The starting design is an antibody Fv modelled against an HTH MerR-type domain-containing protein from Actinomycetes. It sits on a largely helical surface, with the heavy chain making most of the contacts. All structures and binding outcomes here come from computer predictions, not from experiments.

Target sequence: MTTYRISQLAERSGVPATTLRFYEDAGLLPADRTPSGYRVYGEDAVERLAFISSAKLLGLALEEIRELLDVREEGVCASVRARMLPLAADRIAETDGRIAELRAFSAWCRRIGSGSFAAGHRTARKPCP

Starting design: VH: QVQLKQSDAELVKPGASVKISCKASGYKFTSASIHWVKQKPEQGLDWIGYIIPRLNFPKYNEKFKDKVTLTADKSSSTASMHLNSLTSEDSAVYFCKRGSHRHDYWGQGTTLTVSS VL: DILMTQSHKFMSTSVGDRVSITCKASQDIRNMLAWYQQKPGRSPKVLIYSASNRDTGVPDRFTGSGSGTDFTLTISNVQSEDLTDYFCQQYKKSPYTFGVGTKLELK

Computed backbone of the complex, before any changes:
């Protein structure tokens, strides 16, 4: 069974070692200890970190993520997935709305700039907000 | 400051049902789970389960699955535990607590007495 | 269910002493163990999480150690307010079971 030291886990997962220590302290990333006292992690830690990253994108707090990791380990994945799908849908809708707002603002800025430029040498344009 | 205020002590007859409430204040109710713990006199602590308010997701100790129902009302920031078909074995102090295993905040406890 | 065993229900000590309270899990729980203190008539309070991490505001005289199945809470320089009940709890696998507790008493 493959084991990782904290630096190896950081490299494999793409999560910085300082973040891994923070997750361990918060109870999200359990570790075993060697006889010499340093941390080791199993292969399941990589999948656990992927879950944590995904849950954070959905806006879940770390405490909520810890509880869901417990449920996940007990094999109740379908129930967890069903409860999380509406959160993902809400997050997508929110992001789409933010994109639409940014596009409208960009168009407004182009109209103000275009109008001022089209009026040419003649008038100061209203500054963008 | 974080506070969990539990409902008052209850004296009930065998066979009845009771609801113990836990009203949270001083933090965002949906940011943490609420755990429930039973403590009988002269005995240790039994973990009953938790509820994740954001997801309306309860998790039960199988020992209590048929006895207990956990709910959360986000609008009132209140978690509740419903106990049914009460017997003398249900007489205990019941605690709610915010969070899992660190930075815990506990309610004051609710004493339930089931008299025959 | 994971059984948590605290072999001593009562332990006697004196103010200023060092005392160690033990907790044994019936199966490997890695470091997923917490220690609680409970004073009479009060709610429990977490002292140690992840087997060895002191929670905020917990005095340095409280030290947790162990991993796997064998865990120890050590209290150095025991104070009079430390003469109360201590419970371990595992949170590796639901149900999150407690030990029966150890009451620390004045010798």
């Amino acid at each position: 069974m493959t084991t990782y030291r904290i630096s190896q886990l950081a490299e494999r997962s793409g999560v910085p070692a300082t973040t891994l220590r923070f997750y361990e302290d918060a109870g999200l990333l359990p570790a075993d200890r060697t006889p010499s006292g340093y941390r080791v992690y199993g292969e399941d830690a990589v999948e656990r970190l992927a879950f944590i990253s995904s849950a954070k994108l959905l806006g879940l707090a770390l405490e909520e993520i810890r509880e869901l990791l417990d449920v996940r380990e007990e094999g109740v994945c379908a129930s967890v997935r069903a409860r999380m799908l509406p959160l993902a849908a809400d997050r997508i809708a929110e992001t789409d709305g933010r994109i639409a707002e940014l596009r409208a603002f960009s168009a407004w800025c182009r109209r103000i700039g275009s109008g001022s430029f089209a009026a040419g040498h003649r008038t100061a344009r209203k500054p963008c907000p | 400051q974080v506070q969990l205020k539990q409902s008052d002590a209850e004296l009930v007859k065998p066979g009845a049902s009771v609801k113990i409430s836990c009203k949270a204040s001083g933090y965002k109710f949906t940011s943490a789970s609420i755990h429930w713990v039973k403590q009988k006199p002269e005995q240790g602590l039994d973990w009953i389960g938790y509820i994740i308010p954001r997801l309306n997701f309860p998790k039960y100790n199988e020992k209590f699955k048929d006895k207990v129902t956990l709910t959360a009302d986000k609008s009132s920031s209140t978690a509740s535990m419903h106990l049914n078909s009460l017997t003398s074995e249900d007489s205990a102090v019941y605690f709610c607590k915010r969070g899992s295993h660190r930075h815990d905040y506990w309610g004051q406890g609710t004493t339930l007495t089931v008299s025959s | 269910d994971i059984l948590m065993t605290q072999s001593h229900k009562f332990m006697s000590t004196s103010v200023g002493d060092r005392v160690s309270i033990t907790c044994k899990a019936s199966q490997d729980i890695r470091n997923m163990l917490a220690w609680y203190q409970q004073k009479p008539g009060r709610s429990p309070k977490v002292l140690i999480y992840s087997a060895s991490n002191r929670d905020t505001g917990v005095p340095d005289r409280f030290t947790g150690s162990g991993s796997g199945t064998d865990f120890t809470l050590t209290i150095s320089n025991v104070q009079s307010e430390d003469l109360t009940d201590y419970f371990c709890q595992q949170y590796k696998k639901s149900p999150y079971t407690f030990g029966v507790g150890t009451k620390l008493e004045l010798k």

Residues are numbered sequentially along each chain. Heavy Ser33, His35 and Tyr50 hydrogen-bond to target Glu67, while heavy Ile52, Leu55 and Phe57 in CDR-H2 cover a patch around target Leu68, Val71, Arg83 and Leu87. CDR-H3 reaches target Glu63 and Arg66, and the light chain touches target Asp25, Pro30 and Asp70. This is the first reference, the best design so far, on which changes are made and against which they are judged.

## Design 1: heavy 33 and light 30

Changing heavy serine 33 to histidine and light arginine 30 to alanine greatly reduces predicted binding. In the reference, heavy Ser33 hydrogen-bonds to target Glu67, and light Arg30 rests on target Pro30 and forms a salt bridge with target Asp44. The variant has no reliable pose. Crowding by histidine or loss of the salt bridge could be responsible, and both changes are dropped.

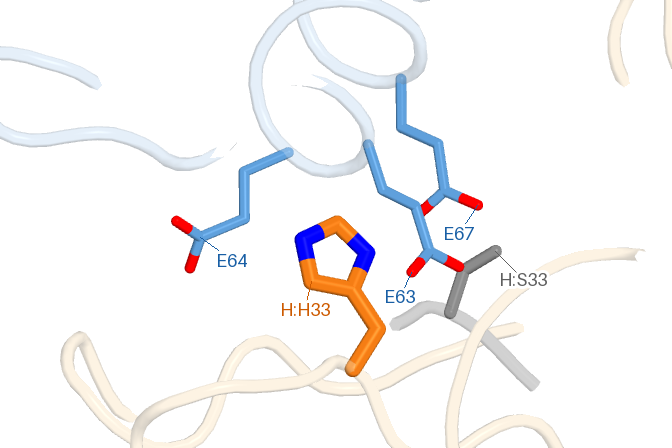
Heavy serine 33 to histidine near target Glu63, Glu64 and Glu67, with the old side chain gray, the new one orange and target residues blue. Throughout, dashed lines are the polar contacts of just the one model drawn; only those that persist from model to model count as bonds in the text.

## Design 2: heavy 57

With heavy phenylalanine 57 changed to threonine, the modelled interaction gets weaker. The ring lies against target Val71 and Arg83. Threonine is probably too short and polar to cover that surface, though the new pose is too uncertain to show this. Phenylalanine stays.

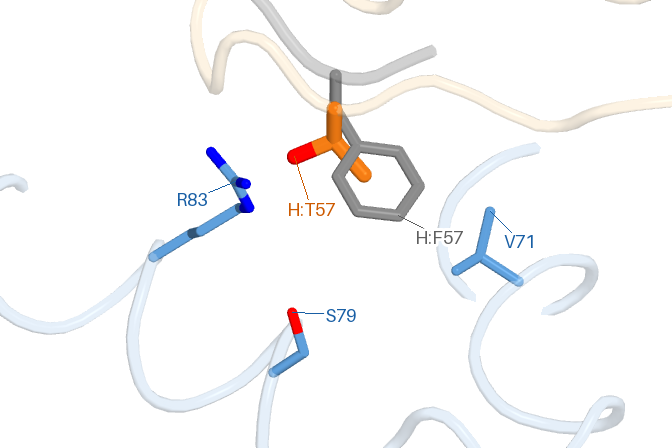
Heavy phenylalanine 57 to threonine, with target Val71, Ser79 and Arg83.

## Design 3: heavy 33

Heavy serine 33 to histidine, now alone, comes out far behind in the prediction, again without a dependable pose. This change is therefore enough for a large loss, and the cost of the light alanine in design 1 remains unknown. A ring likely does not fit where the small hydroxyl meets target Glu67. Serine is kept.

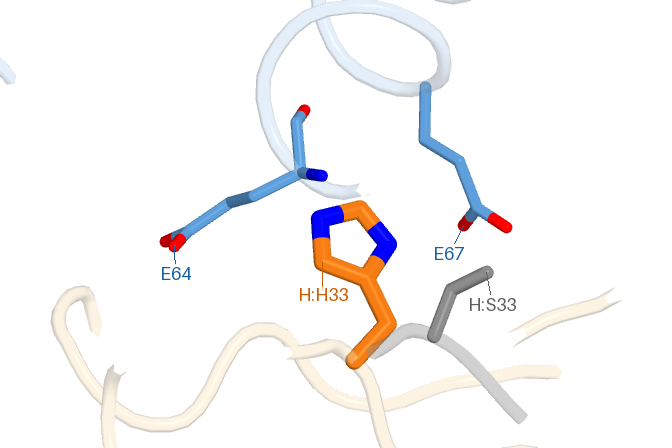
Heavy serine 33 to histidine beside target Glu64 and Glu67.

## Design 4: heavy 31 and 55

Heavy serine 31 to asparagine, with heavy leucine 55 to tyrosine, makes the modelled interaction much weaker. Heavy Ser31 only grazes the target, whereas heavy Leu55 nestles against target Leu68 and Leu87. The bulkier tyrosine is the likelier cause, but the changes are not separated and the variant cannot be placed with confidence. Neither is kept.

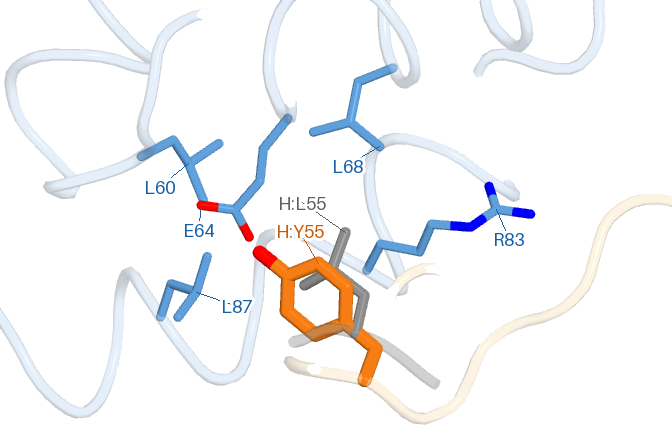
Heavy leucine 55 to tyrosine among target Leu60, Glu64, Leu68, Arg83 and Leu87.

## Design 5: heavy 52 and light 91

When heavy isoleucine 52 goes to lysine and light tyrosine 91 to isoleucine, predicted binding falls sharply. Heavy Ile52 sits against target Glu67 and Leu68, while light Tyr91 just brushes target Arg66. Despite the nearby glutamates, lysine may be a poor substitute for a branched nonpolar group. No trustworthy pose emerges to test this, and the reference stands.

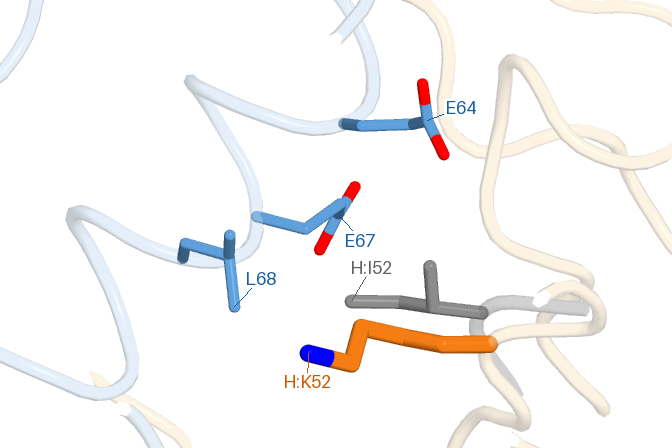
Heavy isoleucine 52 to lysine, laid onto the reference pose, with target Glu64, Glu67 and Leu68.

## Design 6: heavy 101 and 102

Heavy histidine 101 to tryptophan and heavy arginine 102 to valine leave predicted binding essentially unchanged. Tryptophan trades histidine's hydrogen bond to target Arg66 for packing against target Glu63 and Arg66. Valine gives up arginine's contacts with target Asp25 and Ala26. Elsewhere, the backbone of light Tyr91 gains a bond to target Arg66, and heavy Ser100 loses one to target Glu63. Gains and losses seem to cancel, and the pair is not adopted.

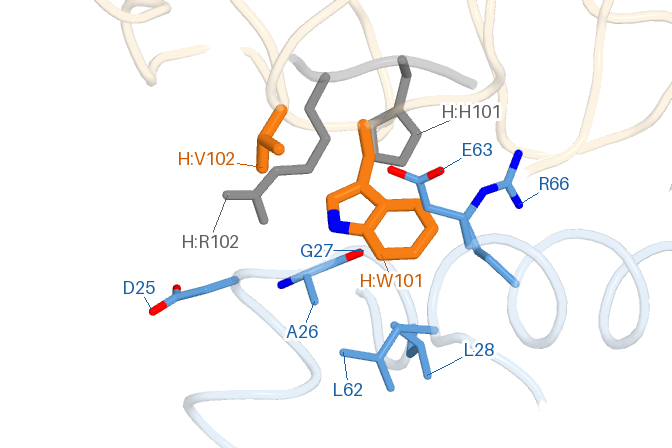
Heavy histidine 101 to tryptophan and arginine 102 to valine, with target residues including Asp25, Ala26, Glu63 and Arg66.

## Design 7: heavy 56 and light 55

Heavy asparagine 56 to glutamine, with light aspartate 55 to tyrosine, comes out ahead in the prediction. Position 56 keeps its backbone hydrogen bond to target Arg83, and light 55 has no stable target contact before or after. Heavy His103 gains a bond to target Glu63 as heavy His101 loses its bond to target Arg66. These contacts do not clearly explain the gain. The design becomes the reference.

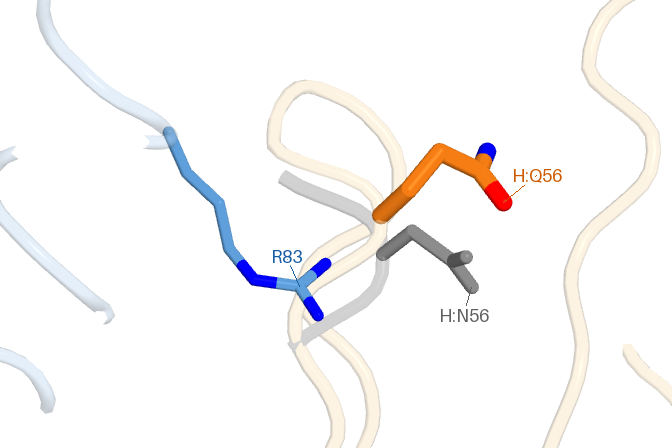
Heavy asparagine 56 to glutamine next to target Arg83.

## Design 8: heavy 54 and 56

Changing heavy arginine 54 to leucine and heavy glutamine 56 back to asparagine improves predicted binding. Arginine forms a salt bridge with target Glu64 and touches target Leu60 and Leu87. Leucine gives up the bridge but keeps those nonpolar neighbours and adds target Gly59, suggesting that this spot suits a hydrophobic group. Position 56 bonds as before.

Heavy Phe57 also gains contact with target Leu68, and light Met32 with target Arg66, while heavy Arg102, heavy His103 and light Arg30 lose contacts. Neither change is tested alone, and both pass into the new reference.

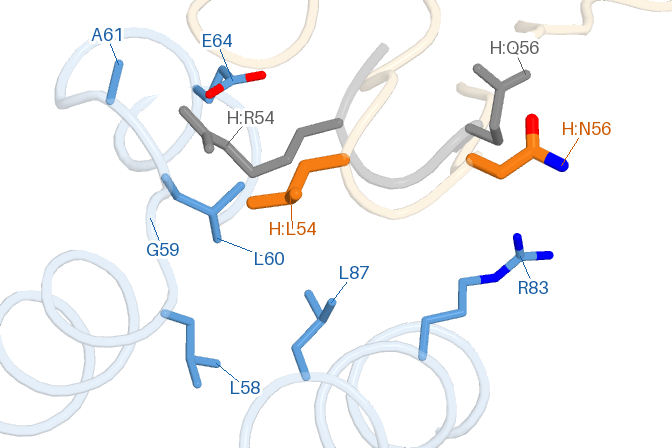
Heavy arginine 54 to leucine and glutamine 56 to asparagine, with target residues including Gly59, Leu60, Glu64, Arg83 and Leu87.

## Design 9: heavy 101

After heavy histidine 101 is changed to isoleucine, the modelled interaction is about as strong as before. Histidine now scarcely meets target Glu63, and isoleucine bonds to it through the backbone. The side chain appears to matter little, and the reference keeps histidine.

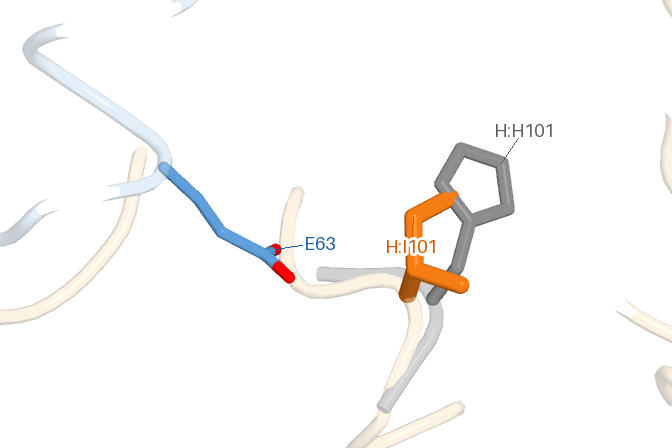
Heavy histidine 101 to isoleucine beside target Glu63.

## Design 10: heavy 33 and 53

Heavy serine 33 to glycine and heavy proline 53 to leucine reduce predicted binding. Glycine replaces serine's bond to target Glu67 with a backbone bond to target Glu64, while position 53 stays marginal. Heavy His35 and Tyr50 also lose their bonds to Glu67, and heavy Phe57 leaves target Val71. Heavy Lys59 and light Tyr96 engage Glu67 instead, and light Lys92 bonds to target Arg66, apparently without making up the loss. Either change could drive this rearrangement, and both are discarded.

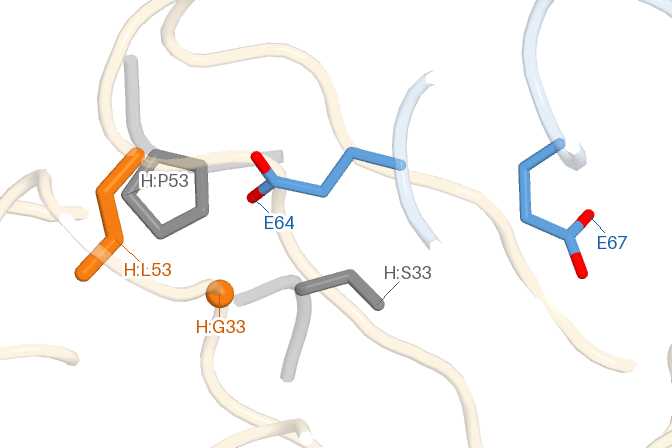
Heavy serine 33 to glycine and proline 53 to leucine, with target Glu64 and Glu67.

## Design 11: heavy 30 and 57

Heavy threonine 30 to valine plus heavy phenylalanine 57 to glycine puts the design far behind in the prediction, with no settled pose. Heavy Thr30 hardly reaches the target, but heavy Phe57 covers target Leu68, Val71, Val80 and Arg83. Losing the ring is the probable cause, consistent with design 2, although valine may contribute. The reference holds.

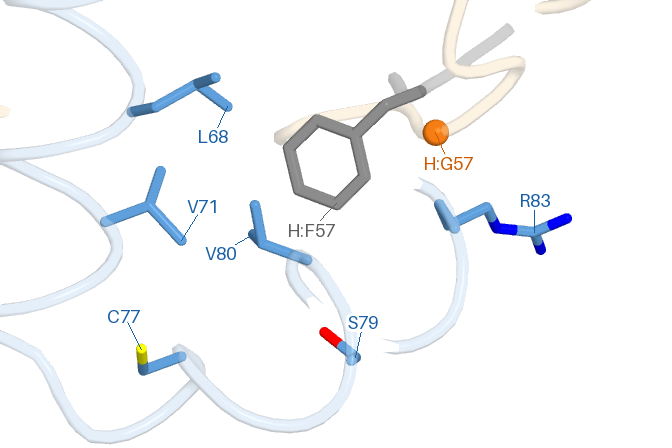
Heavy phenylalanine 57 to glycine, with target residues including Leu68, Val71, Val80 and Arg83.

## Design 12: light 93

Light lysine 93 to arginine makes no real difference to predicted binding. Lysine skims target Asp70 and Glu74, while arginine lies near the like-charged target Arg72. That mixed-charge surface may offer little net attraction, and lysine remains.

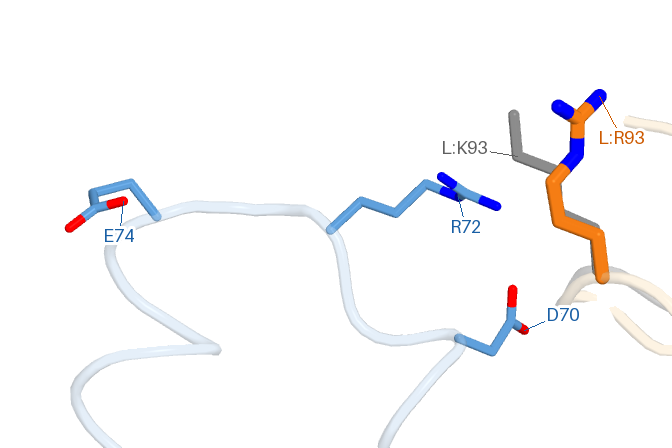
Light lysine 93 to arginine near target Asp70, Arg72 and Glu74.

## Design 13: heavy 55 and 101

With heavy leucine 55 to aspartate and heavy histidine 101 to tyrosine, the modelled interaction weakens greatly and the pose becomes uncertain. Heavy Leu55 is surrounded by target Leu60, Leu68, Arg83, Met84 and Leu87, a mostly nonpolar setting where a carboxylate would be costly to bury. Since position 101 is peripheral and tolerates other replacements, aspartate is the stronger suspect. Neither change goes forward.

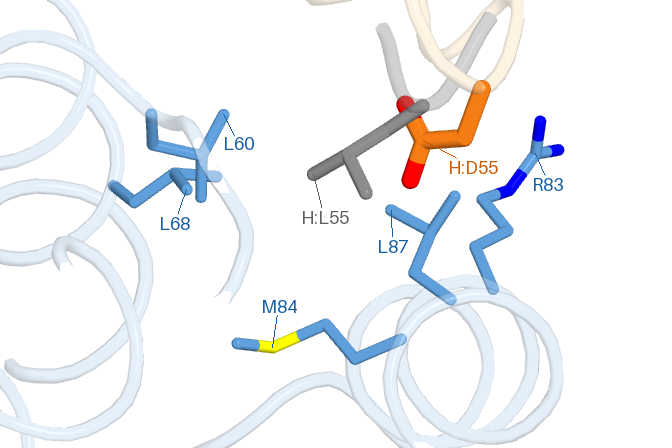
Heavy leucine 55 to aspartate, laid onto the reference pose, with target Leu60, Leu68, Arg83, Met84 and Leu87.

## Design 14: heavy 31

Changing heavy serine 31 to arginine strengthens the modelled interaction. Serine only skirts target Ala61 and Glu64. Arginine packs against Ala61 and hydrogen-bonds to the backbone of target Gly59, so its longer reach probably accounts for the gain. The change is kept.

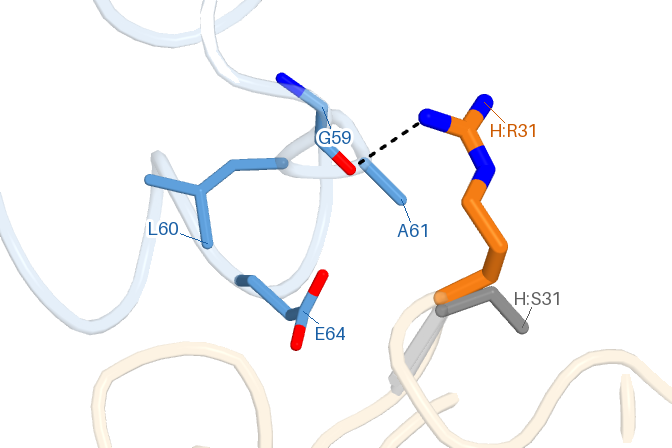
Heavy serine 31 to arginine, with target Gly59, Leu60, Ala61 and Glu64.

## What the target favors

Design 14 is the best overall and is far ahead of the start in the prediction, with a moderately confident interface. It carries heavy serine 31 to arginine, heavy arginine 54 to leucine and light aspartate 55 to tyrosine.

Final design: VH: QVQLKQSDAELVKPGASVKISCKASGYKFTRASIHWVKQKPEQGLDWIGYIIPLLNFPKYNEKFKDKVTLTADKSSSTASMHLNSLTSEDSAVYFCKRGSHRHDYWGQGTTLTVSS VL: DILMTQSHKFMSTSVGDRVSITCKASQDIRNMLAWYQQKPGRSPKVLIYSASNRYTGVPDRFTGSGSGTDFTLTISNVQSEDLTDYFCQQYKKSPYTFGVGTKLELK

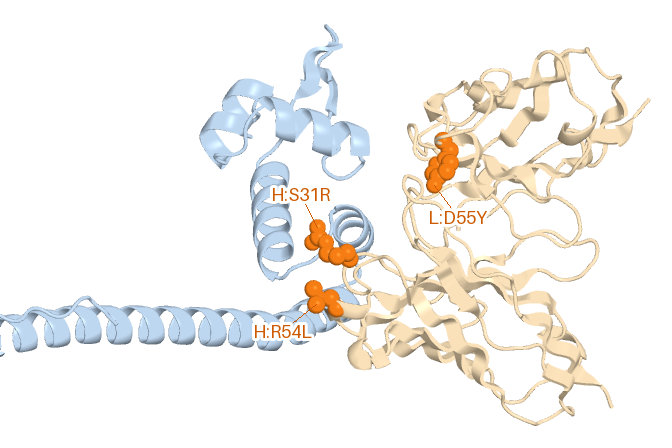
The final complex, with the target pale blue, the binder pale orange and side chains that differ from the start as orange spheres.

The predictions favor a hydrophobic CDR-H2, with heavy Ile52, Leu54, Leu55 and the ring of Phe57 covering target Leu60, Leu68, Val71, Val80, Met84 and Leu87. Beside it, they favor a small hydroxyl at heavy 33, joining heavy His35 and Tyr50 around target Glu67, and a long hydrogen-bond donor at heavy 31 to reach target Gly59. The light chain adds polar contacts to target Arg66 and Asp70, while heavy 101 and light 93 appear more forgiving.

The predictions most directly disfavor histidine at heavy 33 and a small replacement for heavy Phe57. Paired changes also argue, less directly, against charge at heavy 52 or 55, extra bulk at heavy 55, and removing the side chain at heavy 33.